The target is a bacterial toxin of the HicA family, from a type II toxin-antitoxin system.

Target sequence: MARLKPLPFREIKRRLELKGFVEASQRGSHVKFIRRSLTSIDTVVVPKKTEVPVGTLRSILSQAHIRPEDWDRLE

Starting antibody Fv, with its heavy and light chains each numbered sequentially: VH: QITLKESGPTLVKPTQTLTLTCTVSGFSLTSYVVNWIRQPPGKALEWLGVINHSGITLYNAAFMSRLTITKDNSKNQVVLTMNNMDPVDTATYYCARYKDPLSWLGLDYWGQGTLVTVSS VL: DIQMTQSPSSLSASVGDRVTITCKASQDIDDFLAWYQQKPGKAPKLLIYDADKRQTGVPDRFSGSGYGTDFTFTISSLQPEDIATYFCQQNYRSELTFGQGTKLEIK

Predicted complex (target, then binder):
Amino acid sequence: MARLKPLPFREIKRRLELKGFVEASQRGSHVKFIRRSLTSIDTVVVPKKTEVPVGTLRSILSQAHIRPEDWDRLE
Amino acid sequence: QITLKESGPTLVKPTQTLTLTCTVSGFSLTSYVVNWIRQPPGKALEWLGVINHSGITLYNAAFMSRLTITKDNSKNQVVLTMNNMDPVDTATYYCARYKDPLSWLGLDYWGQGTLVTVSS
Amino acid sequence: DIQMTQSPSSLSASVGDRVTITCKASQDIDDFLAWYQQKPGKAPKLLIYDADKRQTGVPDRFSGSGYGTDFTFTISSLQPEDIATYFCQQNYRSELTFGQGTKLEIK
């Protein structure tokens, strides 16, 4: 069972990009990432913080359709 | 300078096959996604189909039985083939690219369009 | 597919007026909506993407807003060169769909 830890925005961005997401836009302190194909679109909004708490990170992984164990392998 | 230009016949008889070529410049078809869109005179824009950077296609369900989109990356060409043309297919045909290679967004560059008339 | 309904279908306004056009999607499309200007005999020109982002080179009198199903396009002070037809377009799905257009005239 993967254990999520708080992470800075920079690390979340790096891992999302490894999973094929790209930074699409920023509104204030939140950055939108998109992973798009002909048949699907995944949209994730990430707070631009030095520490993103675990609860928010779970929401991010859910929006991104990334399992916690796959996420942990990107470290 | 980014450009797209449609070329091909402007007059086609009913039942014939239409072939249009979109020639692009200033960007790579290996990165950008190109759509074909048409506009019947005085009517709304109608999406026909798309070809992505890898050559994978998706077509409008209303036309998919008679549409083929292909590309040649080295020639900077995207080709639309539409079988069994009918007078209702009379329209201006456009090719257009998505603004961004990965997130796509809007269609920031369009060809000037080519009017194709289908009549006896 | 996702239907895009614009209103009004035509609009007449004076130079300097504020012009508002609305676009409604048949389902939630987040902010994946673009606005285009099309002048007679010309290809559409992208004005707004992601519902509220101005394309490079587009004057700041053009703006957009909305999220989900209801979207608004505004020209804050109408200029003579703004006579055109305006279309919304969703790109939430790859099967693109366009509004039927709003023809804008100067009275």
């Amino acid at each position: 069972m993967a254990r999520l830890k708080p992470l800075p925005f920079r690390e979340i961005k790096r891992r999302l990009e490894l999973k094929g997401f790209v930074e699409a836009s920023q509104r204030g302190s939140h950055v939108k990432f998109i992973r798009r194909s002909l048949t699907s679109i995944d949209t994730v909004v990430v707070p631009k913080k030095t520490e993103v708490p675990v609860g928010t990170l779970r929401s991010i992984l859910s929006q991104a359709h990334i399992r916690p164990e796959d996420w942990d392998r990107l470290e | 300078q980014i450009t797209l230009k449609e070329s091909g016949p402007t007059l086609v008889k009913p039942t014939q096959t239409l072939t249009l070529t979109c020639t692009v410049s200033g960007f790579s078809l290996t990165s950008y996604v190109v759509n074909w869109i048409r506009q019947p005179p005085g009517k709304a824009l109608e999406w026909l189909g798309v070809i992505n950077h890898s050559g994978i296609t998706l077509y409008n369900a209303a036309f998919m039985s008679r549409l083929t989109i292909t590309k040649d990356n080295s020639k900077n060409q995207v080709v639309l083939t539409m079988n069994n043309m009918d007078p209702v297919d009379t329209a201006t045909y456009y090719c257009a690219r998505y603004k961004d290679p990965l997130s796509w967004l809007g269609l920031d560059y369009w060809g000037q369009g080519t009017l194709v008339t289908v009549s006896s | 597919d996702i239907q895009m309904t614009q209103s009004p279908s035509s609009l007449s306004a004076s130079v300097g007026d504020r012009v508002t056009i609305t676009c409604k999607a048949s389902q939630d499309i987040d902010d994946f909506l673009a606005w285009y200007q099309q002048k007679p005999g010309k290809a559409p020109k992208l004005l707004i993407y992601d519902a509220d982002k101005r394309q490079t080179g587009v004057p700041d009198r053009f703006s957009g807003s909305g999220y989900g199903t209801d979207f608004t396009f505004t020209i804050s002070s109408l200029q003579p060169e703004d006579i055109a037809t305006y279309f919304c377009q969703q790109n939430y799905r790859s099967e693109l769909t366009f509004g039927q257009g709003t023809k804008l005239e100067i009275k």

All structures and binding outcomes here come from prediction, and none has been measured.

## Variant 1: light position 32

The replacement is light p.Phe32Ala, in CDR-L1. In the template, meaning the best design so far, the phenylalanine ring rests against target Ile34 and Ile41. The replacement is predicted to weaken binding.

The variant has no reliably modelled binding position, so its contacts cannot be read. A methyl group probably cannot cover the two strand isoleucines as the ring does. The starting design remains the template.

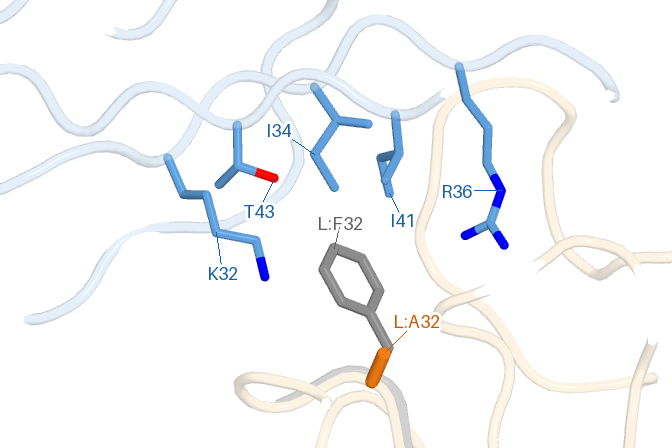
Light p.Phe32Ala is laid onto the template's pose, with the old side chain in gray, the new one in orange, and target residues including Ile34 and Ile41 in blue. Each close-up shows one of several predicted models, with close polar atoms joined by dashes; only those that persist from model to model count as bonds in the text.

## Variant 2: light positions 92 and 93

Light p.Tyr92Val and p.Arg93Trp change neighbors in CDR-L3. Light Tyr92 makes a backbone hydrogen bond to target Arg36, which light Arg93 only grazes. The computed effect is unfavorable for binding, and neither replacement is kept.

No dependable arrangement of the complex emerges. A beta-branched residue beside a bulky indole may disturb the loop, but the two effects cannot be separated.

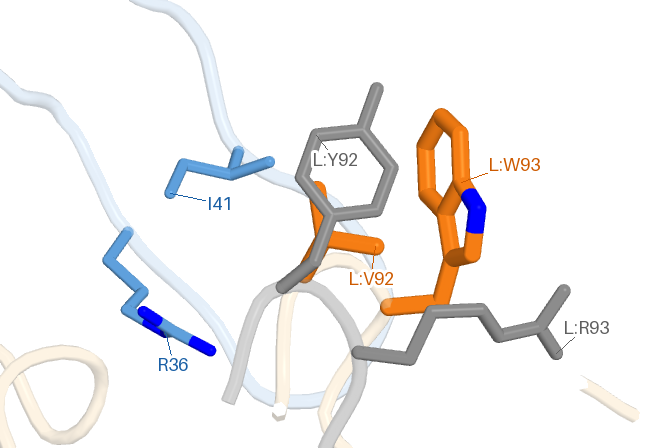
Light p.Tyr92Val and p.Arg93Trp are overlaid on the template's pose, with target Arg36 and Ile41.

## Variant 3: heavy position 103

Heavy p.Ser103Met lengthens a small CDR-H3 residue that lies against target Ile34. The variant's predicted affinity for the target decreases.

Its placement on the target is too uncertain to assign contacts. The long, unbranched methionine may be the wrong shape for this spot, although that says little about other hydrophobic residues. The template keeps serine.

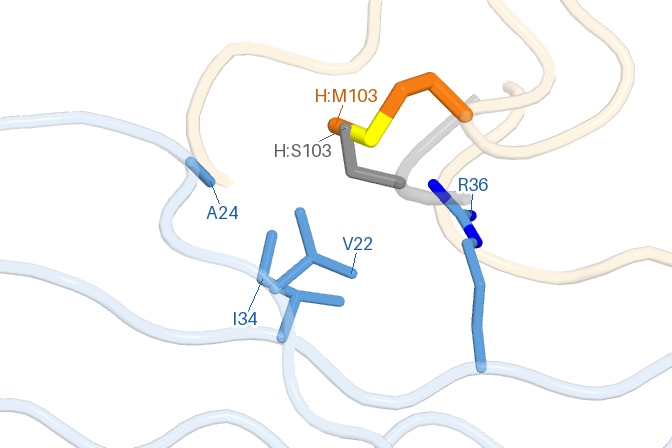
Heavy p.Ser103Met is shown with target Val22, Ala24, Ile34 and Arg36.

## Variant 4: heavy position 102

Heavy p.Leu102Tyr puts an aromatic ring in place of the CDR-H3 leucine that contacts target Val22. If the binder takes on this replacement, its engagement with the target is expected to be impaired.

The prediction does not settle on a trustworthy complex. One possibility is that the broad, rigid ring is hard to accommodate beside target Val22. Leucine stays.

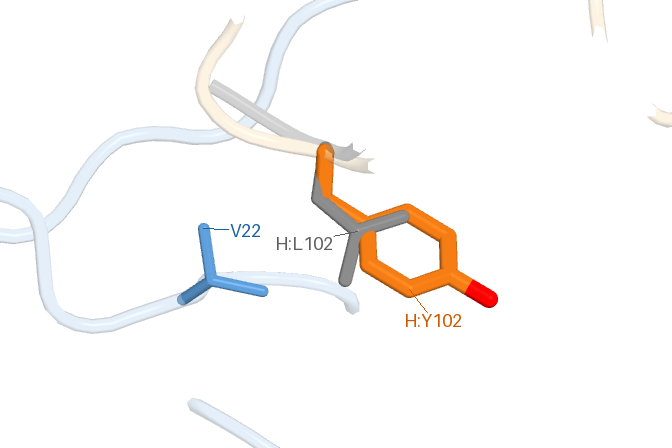
Heavy p.Leu102Tyr appears beside target Val22.

## Variant 5: heavy position 58

Heavy p.Leu58Tyr alters a CDR-H2 residue that only brushes target Leu38. The computed verdict is a loss.

The variant cannot be placed on the target with confidence. Leucine has little contact to lose here, so crowding by the larger tyrosine is a plausible but unconfirmed explanation. The template is unchanged.

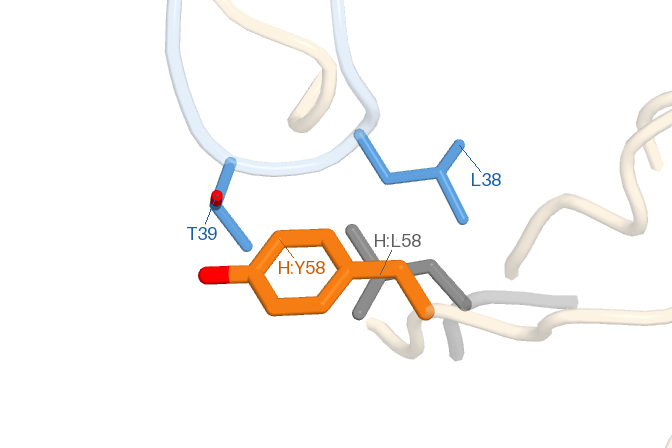
Heavy p.Leu58Tyr is drawn with target Leu38 and Thr39.

## Variant 6: light position 92

Light p.Tyr92Asp changes the CDR-L3 tyrosine whose backbone hydrogen-bonds to target Arg36. Applied to the template, it yields a binder predicted to be looser, and it is set aside.

No convincing bound geometry results. An aspartate near an arginine suggests a salt bridge, but proximity does not ensure that the charged groups meet. The position may instead prefer a sizeable side chain with nonpolar surface.

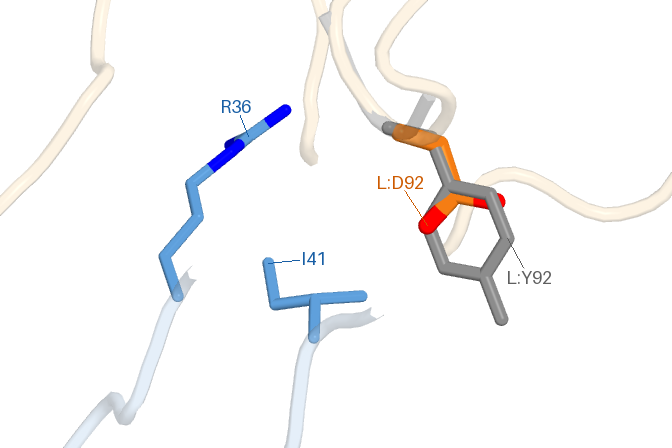
Light p.Tyr92Asp is superimposed on the template's pose, with target Arg36 and Ile41.

## Variant 7: heavy position 52

Heavy p.Asn52Asp turns an amide into a carboxylate in CDR-H2, where the asparagine sits against target Leu38. The replacement improves predicted binding.

Aspartate keeps that contact. Elsewhere, light Asp50 gains a hydrogen bond to target Ser25, and light Lys53 gains one to the backbone of target Gln26. The local contact does not explain the outcome, but these distant bonds suggest that the Fv settles a little differently. Heavy Asp52 enters the template.

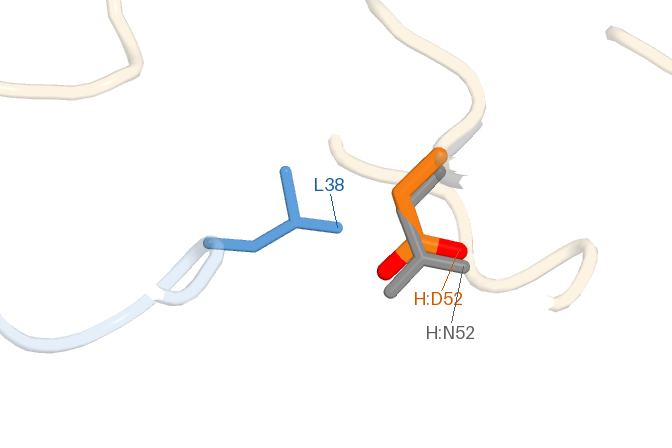
Heavy p.Asn52Asp is shown next to target Leu38.

## Variant 8: heavy position 56

Heavy p.Ile56Asp exchanges a hydrophobic CDR-H2 side chain, also packed against target Leu38, for a short charged one. Its modelled effect is favorable for binding.

The aspartate hardly reaches target Leu38, so added contact cannot account for the gain. A smaller, polar residue may leave that target loop more room among its other partners. Heavy Asp56 is carried forward with heavy Asp52.

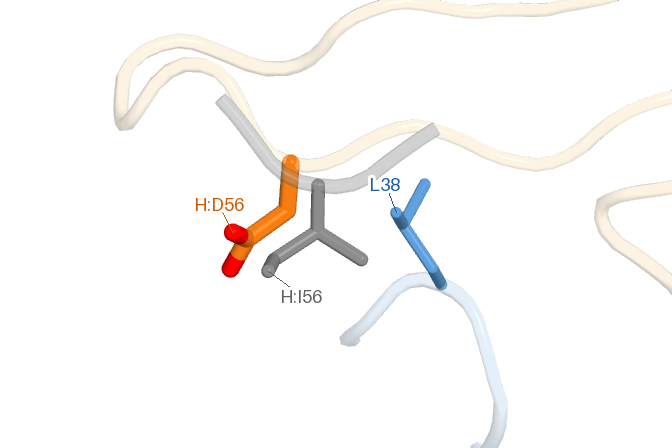
Heavy p.Ile56Asp is seen with target Leu38.

## Variant 9: heavy position 103 and light position 92

This variant combines heavy p.Ser103Leu with light p.Tyr92Ile. In the current template, heavy Ser103 makes a backbone hydrogen bond to target Arg36, while light Tyr92 only skims target Arg36 and Ile41. The variant's computed affinity increases.

Heavy Leu103 lies across target Val22, Ala24 and Ile34, and light Ile92 remains as marginal a contact as the tyrosine. Light Asp50 loses its hydrogen bond to target Ser25 and its salt bridge with target Lys32. Branched leucine may fit this hydrophobic strand surface better than methionine does, enough to offset those losses. However, the template has changed since methionine was tried, and neither replacement is tested alone, so the credit belongs to the pair. Both join the template.

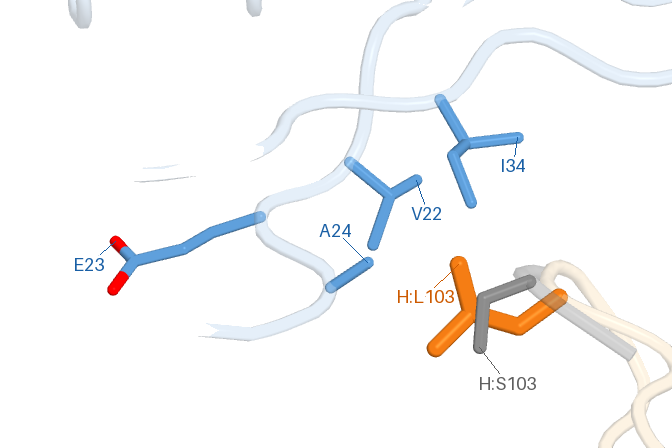
Heavy p.Ser103Leu is drawn with target Val22, Glu23, Ala24 and Ile34.

## Variant 10: heavy position 52

Heavy p.Asp52Ile places a hydrophobic side chain where aspartate touches target Leu38. With this replacement, engagement with the target is predicted to be impaired.

Isoleucine still meets target Leu38, but heavy Val50 and light Ser94 no longer pack against it. The beta-branched side chain may nudge the leucine away from these partners, so a sensible local match can cost contacts nearby. Aspartate is retained.

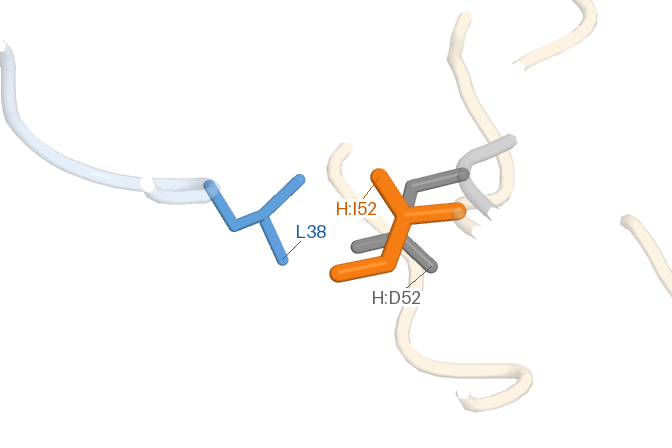
Heavy p.Asp52Ile appears with target Leu38.

## Variant 11: heavy position 56

Heavy p.Asp56Ser removes the charge from a residue at the fringe of target Leu38. The predicted verdict is neutral.

Serine makes the same faint contact. Since it does about as well as aspartate, the earlier gain over isoleucine probably reflects shedding hydrophobic bulk more than adding charge. The template keeps heavy Asp56.

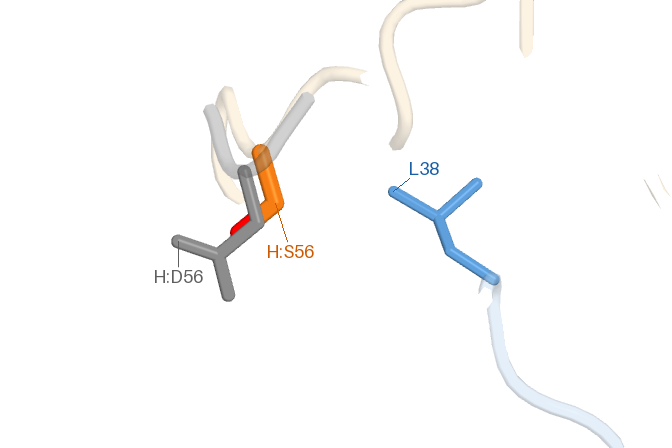
Heavy p.Asp56Ser is shown alongside target Leu38.

## Variant 12: heavy positions 57 and 102

Heavy p.Thr57Ile in CDR-H2 accompanies heavy p.Leu102Ala in CDR-H3. The threonine scarcely contacts target Leu38, and the leucine rests on target Val22. Together the replacements yield a binder modelled as about equivalent to the template.

Heavy Ile57 stays peripheral, and heavy Ala102 only grazes target Val22 and Arg36. The leucine's packing therefore seems dispensable, unless the other replacement compensates for its loss. Neither is adopted.

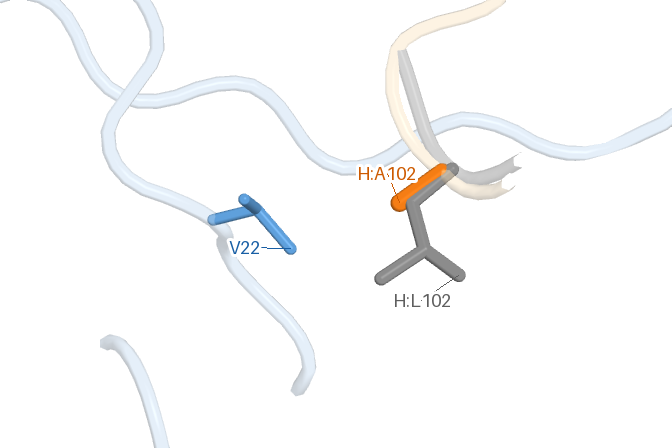
Heavy p.Leu102Ala is drawn beside target Val22.

## Variant 13: light positions 91 and 92

Light p.Asn91Asp is paired with light p.Ile92Tyr, which restores the starting residue. Light Asn91 bonds through its backbone to target Arg36, and light Ile92 lightly touches target Arg36 and Ile41. The pair weakens predicted binding.

Light Asp91 preserves the backbone hydrogen bond, and light Tyr92 packs against target Ile41, so the contacts offer no clear cause. Partly burying a new charge could be costly, or isoleucine could suit this template better than tyrosine. The template stands.

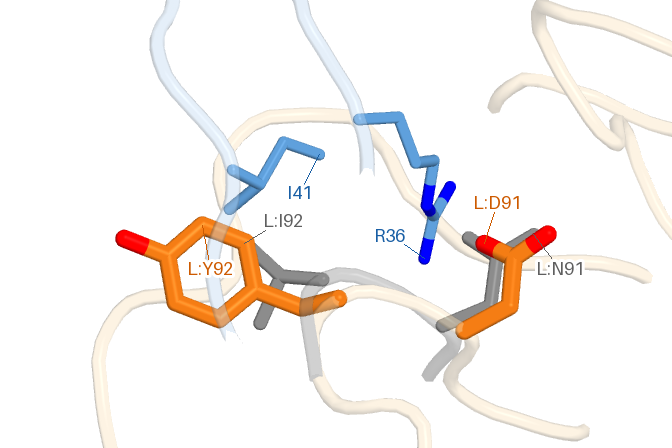
Light p.Asn91Asp and p.Ile92Tyr are shown with target Arg36 and Ile41.

## Variant 14: heavy position 104 and light position 30

The replacements are heavy p.Trp104Leu and light p.Asp30Gly. The CDR-H3 tryptophan spans target Arg36, Ser37 and Leu38, whereas the CDR-L1 aspartate has no consistent target contact. The expected effect is unfavorable for binding.

Heavy Leu104 packs against target Arg36 and forms a backbone hydrogen bond to it, but no longer covers Ser37 or Leu38. Light Ile92 also gains a backbone hydrogen bond to target Arg36, and light Gly30 stays unengaged. Losing the broad indole surface is a likely cause, although glycine could also loosen CDR-L1. Both replacements are dropped.

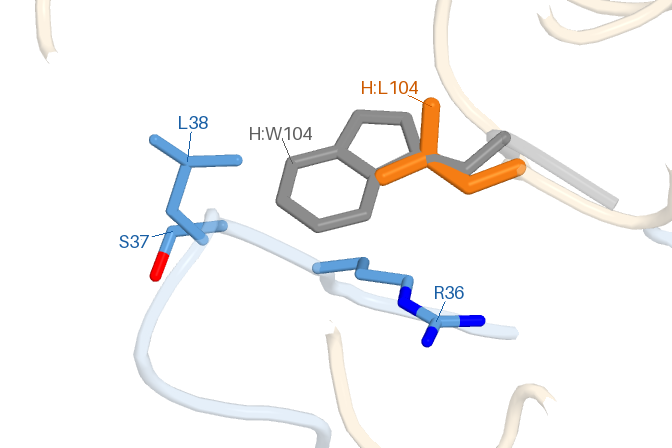
Heavy p.Trp104Leu is seen with target Arg36, Ser37 and Leu38.

## Variant 15: heavy position 102

Heavy p.Leu102Lys introduces a positive charge where leucine meets target Val22. The variant's predicted affinity is roughly maintained.

Lysine also lies against target Val22, presumably through its flexible hydrocarbon stem. This fits a position that tolerates varied side chains, with the rigid tyrosine, tried on an earlier template, as the exception. Leucine remains in place.

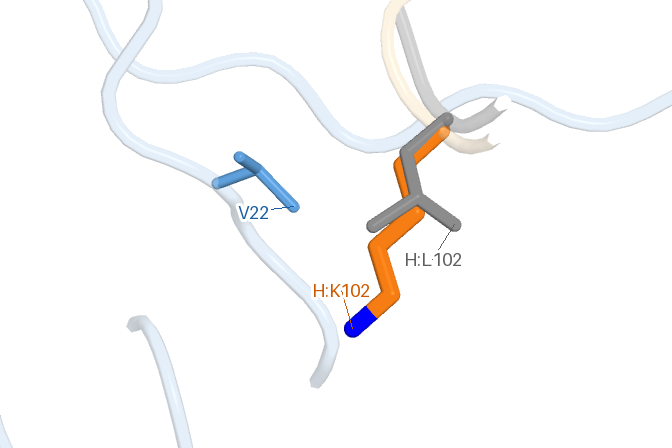
Heavy p.Leu102Lys is shown with target Val22.

## Variant 16: heavy position 52 and light position 30

Heavy p.Asp52His comes with light p.Asp30Asn. Heavy Asp52 contacts target Leu38, and light Asp30 has no stable partner on the target. The modelled verdict is a loss.

Histidine still touches target Leu38, and light Asn30 finds no lasting contact, leaving the result unexplained by contacts. A preference for a compact carboxylate at heavy position 52 would fit asparagine, isoleucine and histidine alike, but the light replacement may contribute. Neither is kept.

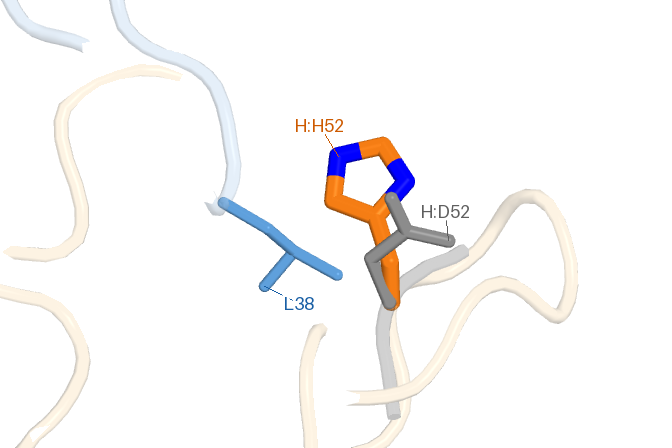
Heavy p.Asp52His is drawn next to target Leu38.

## The resulting design

The best design overall is variant 9, which carries heavy p.Asn52Asp, p.Ile56Asp and p.Ser103Leu together with light p.Tyr92Ile. It is predicted to bind far better than the start, with moderate confidence in the modelled interface.

Final sequence: VH: QITLKESGPTLVKPTQTLTLTCTVSGFSLTSYVVNWIRQPPGKALEWLGVIDHSGDTLYNAAFMSRLTITKDNSKNQVVLTMNNMDPVDTATYYCARYKDPLLWLGLDYWGQGTLVTVSS VL: DIQMTQSPSSLSASVGDRVTITCKASQDIDDFLAWYQQKPGKAPKLLIYDADKRQTGVPDRFSGSGYGTDFTFTISSLQPEDIATYFCQQNIRSELTFGQGTKLEIK

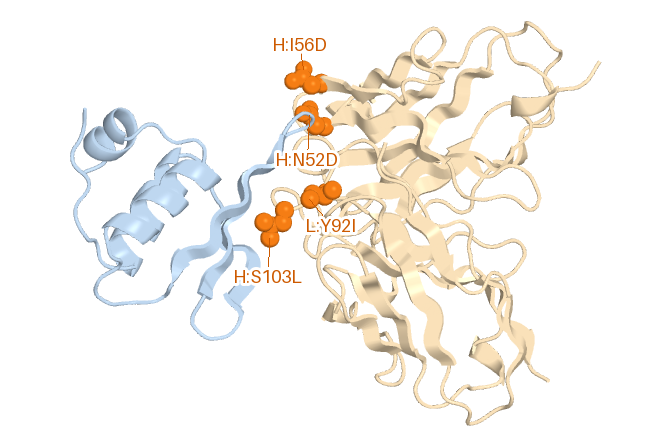
The whole final complex shows the target in pale blue and the binder in pale orange, with side chains that differ from the start as orange spheres.

## What this target wants

The predictions favor hydrophobic cover for the target's strands, with heavy Leu103 over target Val22, Ala24 and Ile34, and aromatic light Phe32 over target Ile34 and Ile41. They also favor the broad heavy Trp104 along target Arg36 to Leu38. The support for heavy Leu103, heavy Trp104 and light Ile92 comes from paired replacements.

Target Leu38 sits among heavy Val50, heavy Asp52 and light Ser94. Here the predictions prefer aspartate at heavy position 52 and a small polar residue at heavy position 56, even though the target residue is hydrophobic. Salt bridges join light Asp31 to target Lys32 and light Asp52 to target Arg27, though neither is tested by replacement. Hydrogen bonds link the light Asn91 backbone to target Arg36, and light Ser94 to the backbone of target Leu38.

Heavy position 102 appears tolerant of leucine, lysine or alanine. In the templates tried, the predictions disfavor tyrosine at heavy positions 58 and 102, methionine at heavy 103, isoleucine at heavy 52 or 56, aspartate at light 92, and trimming light Phe32 to alanine.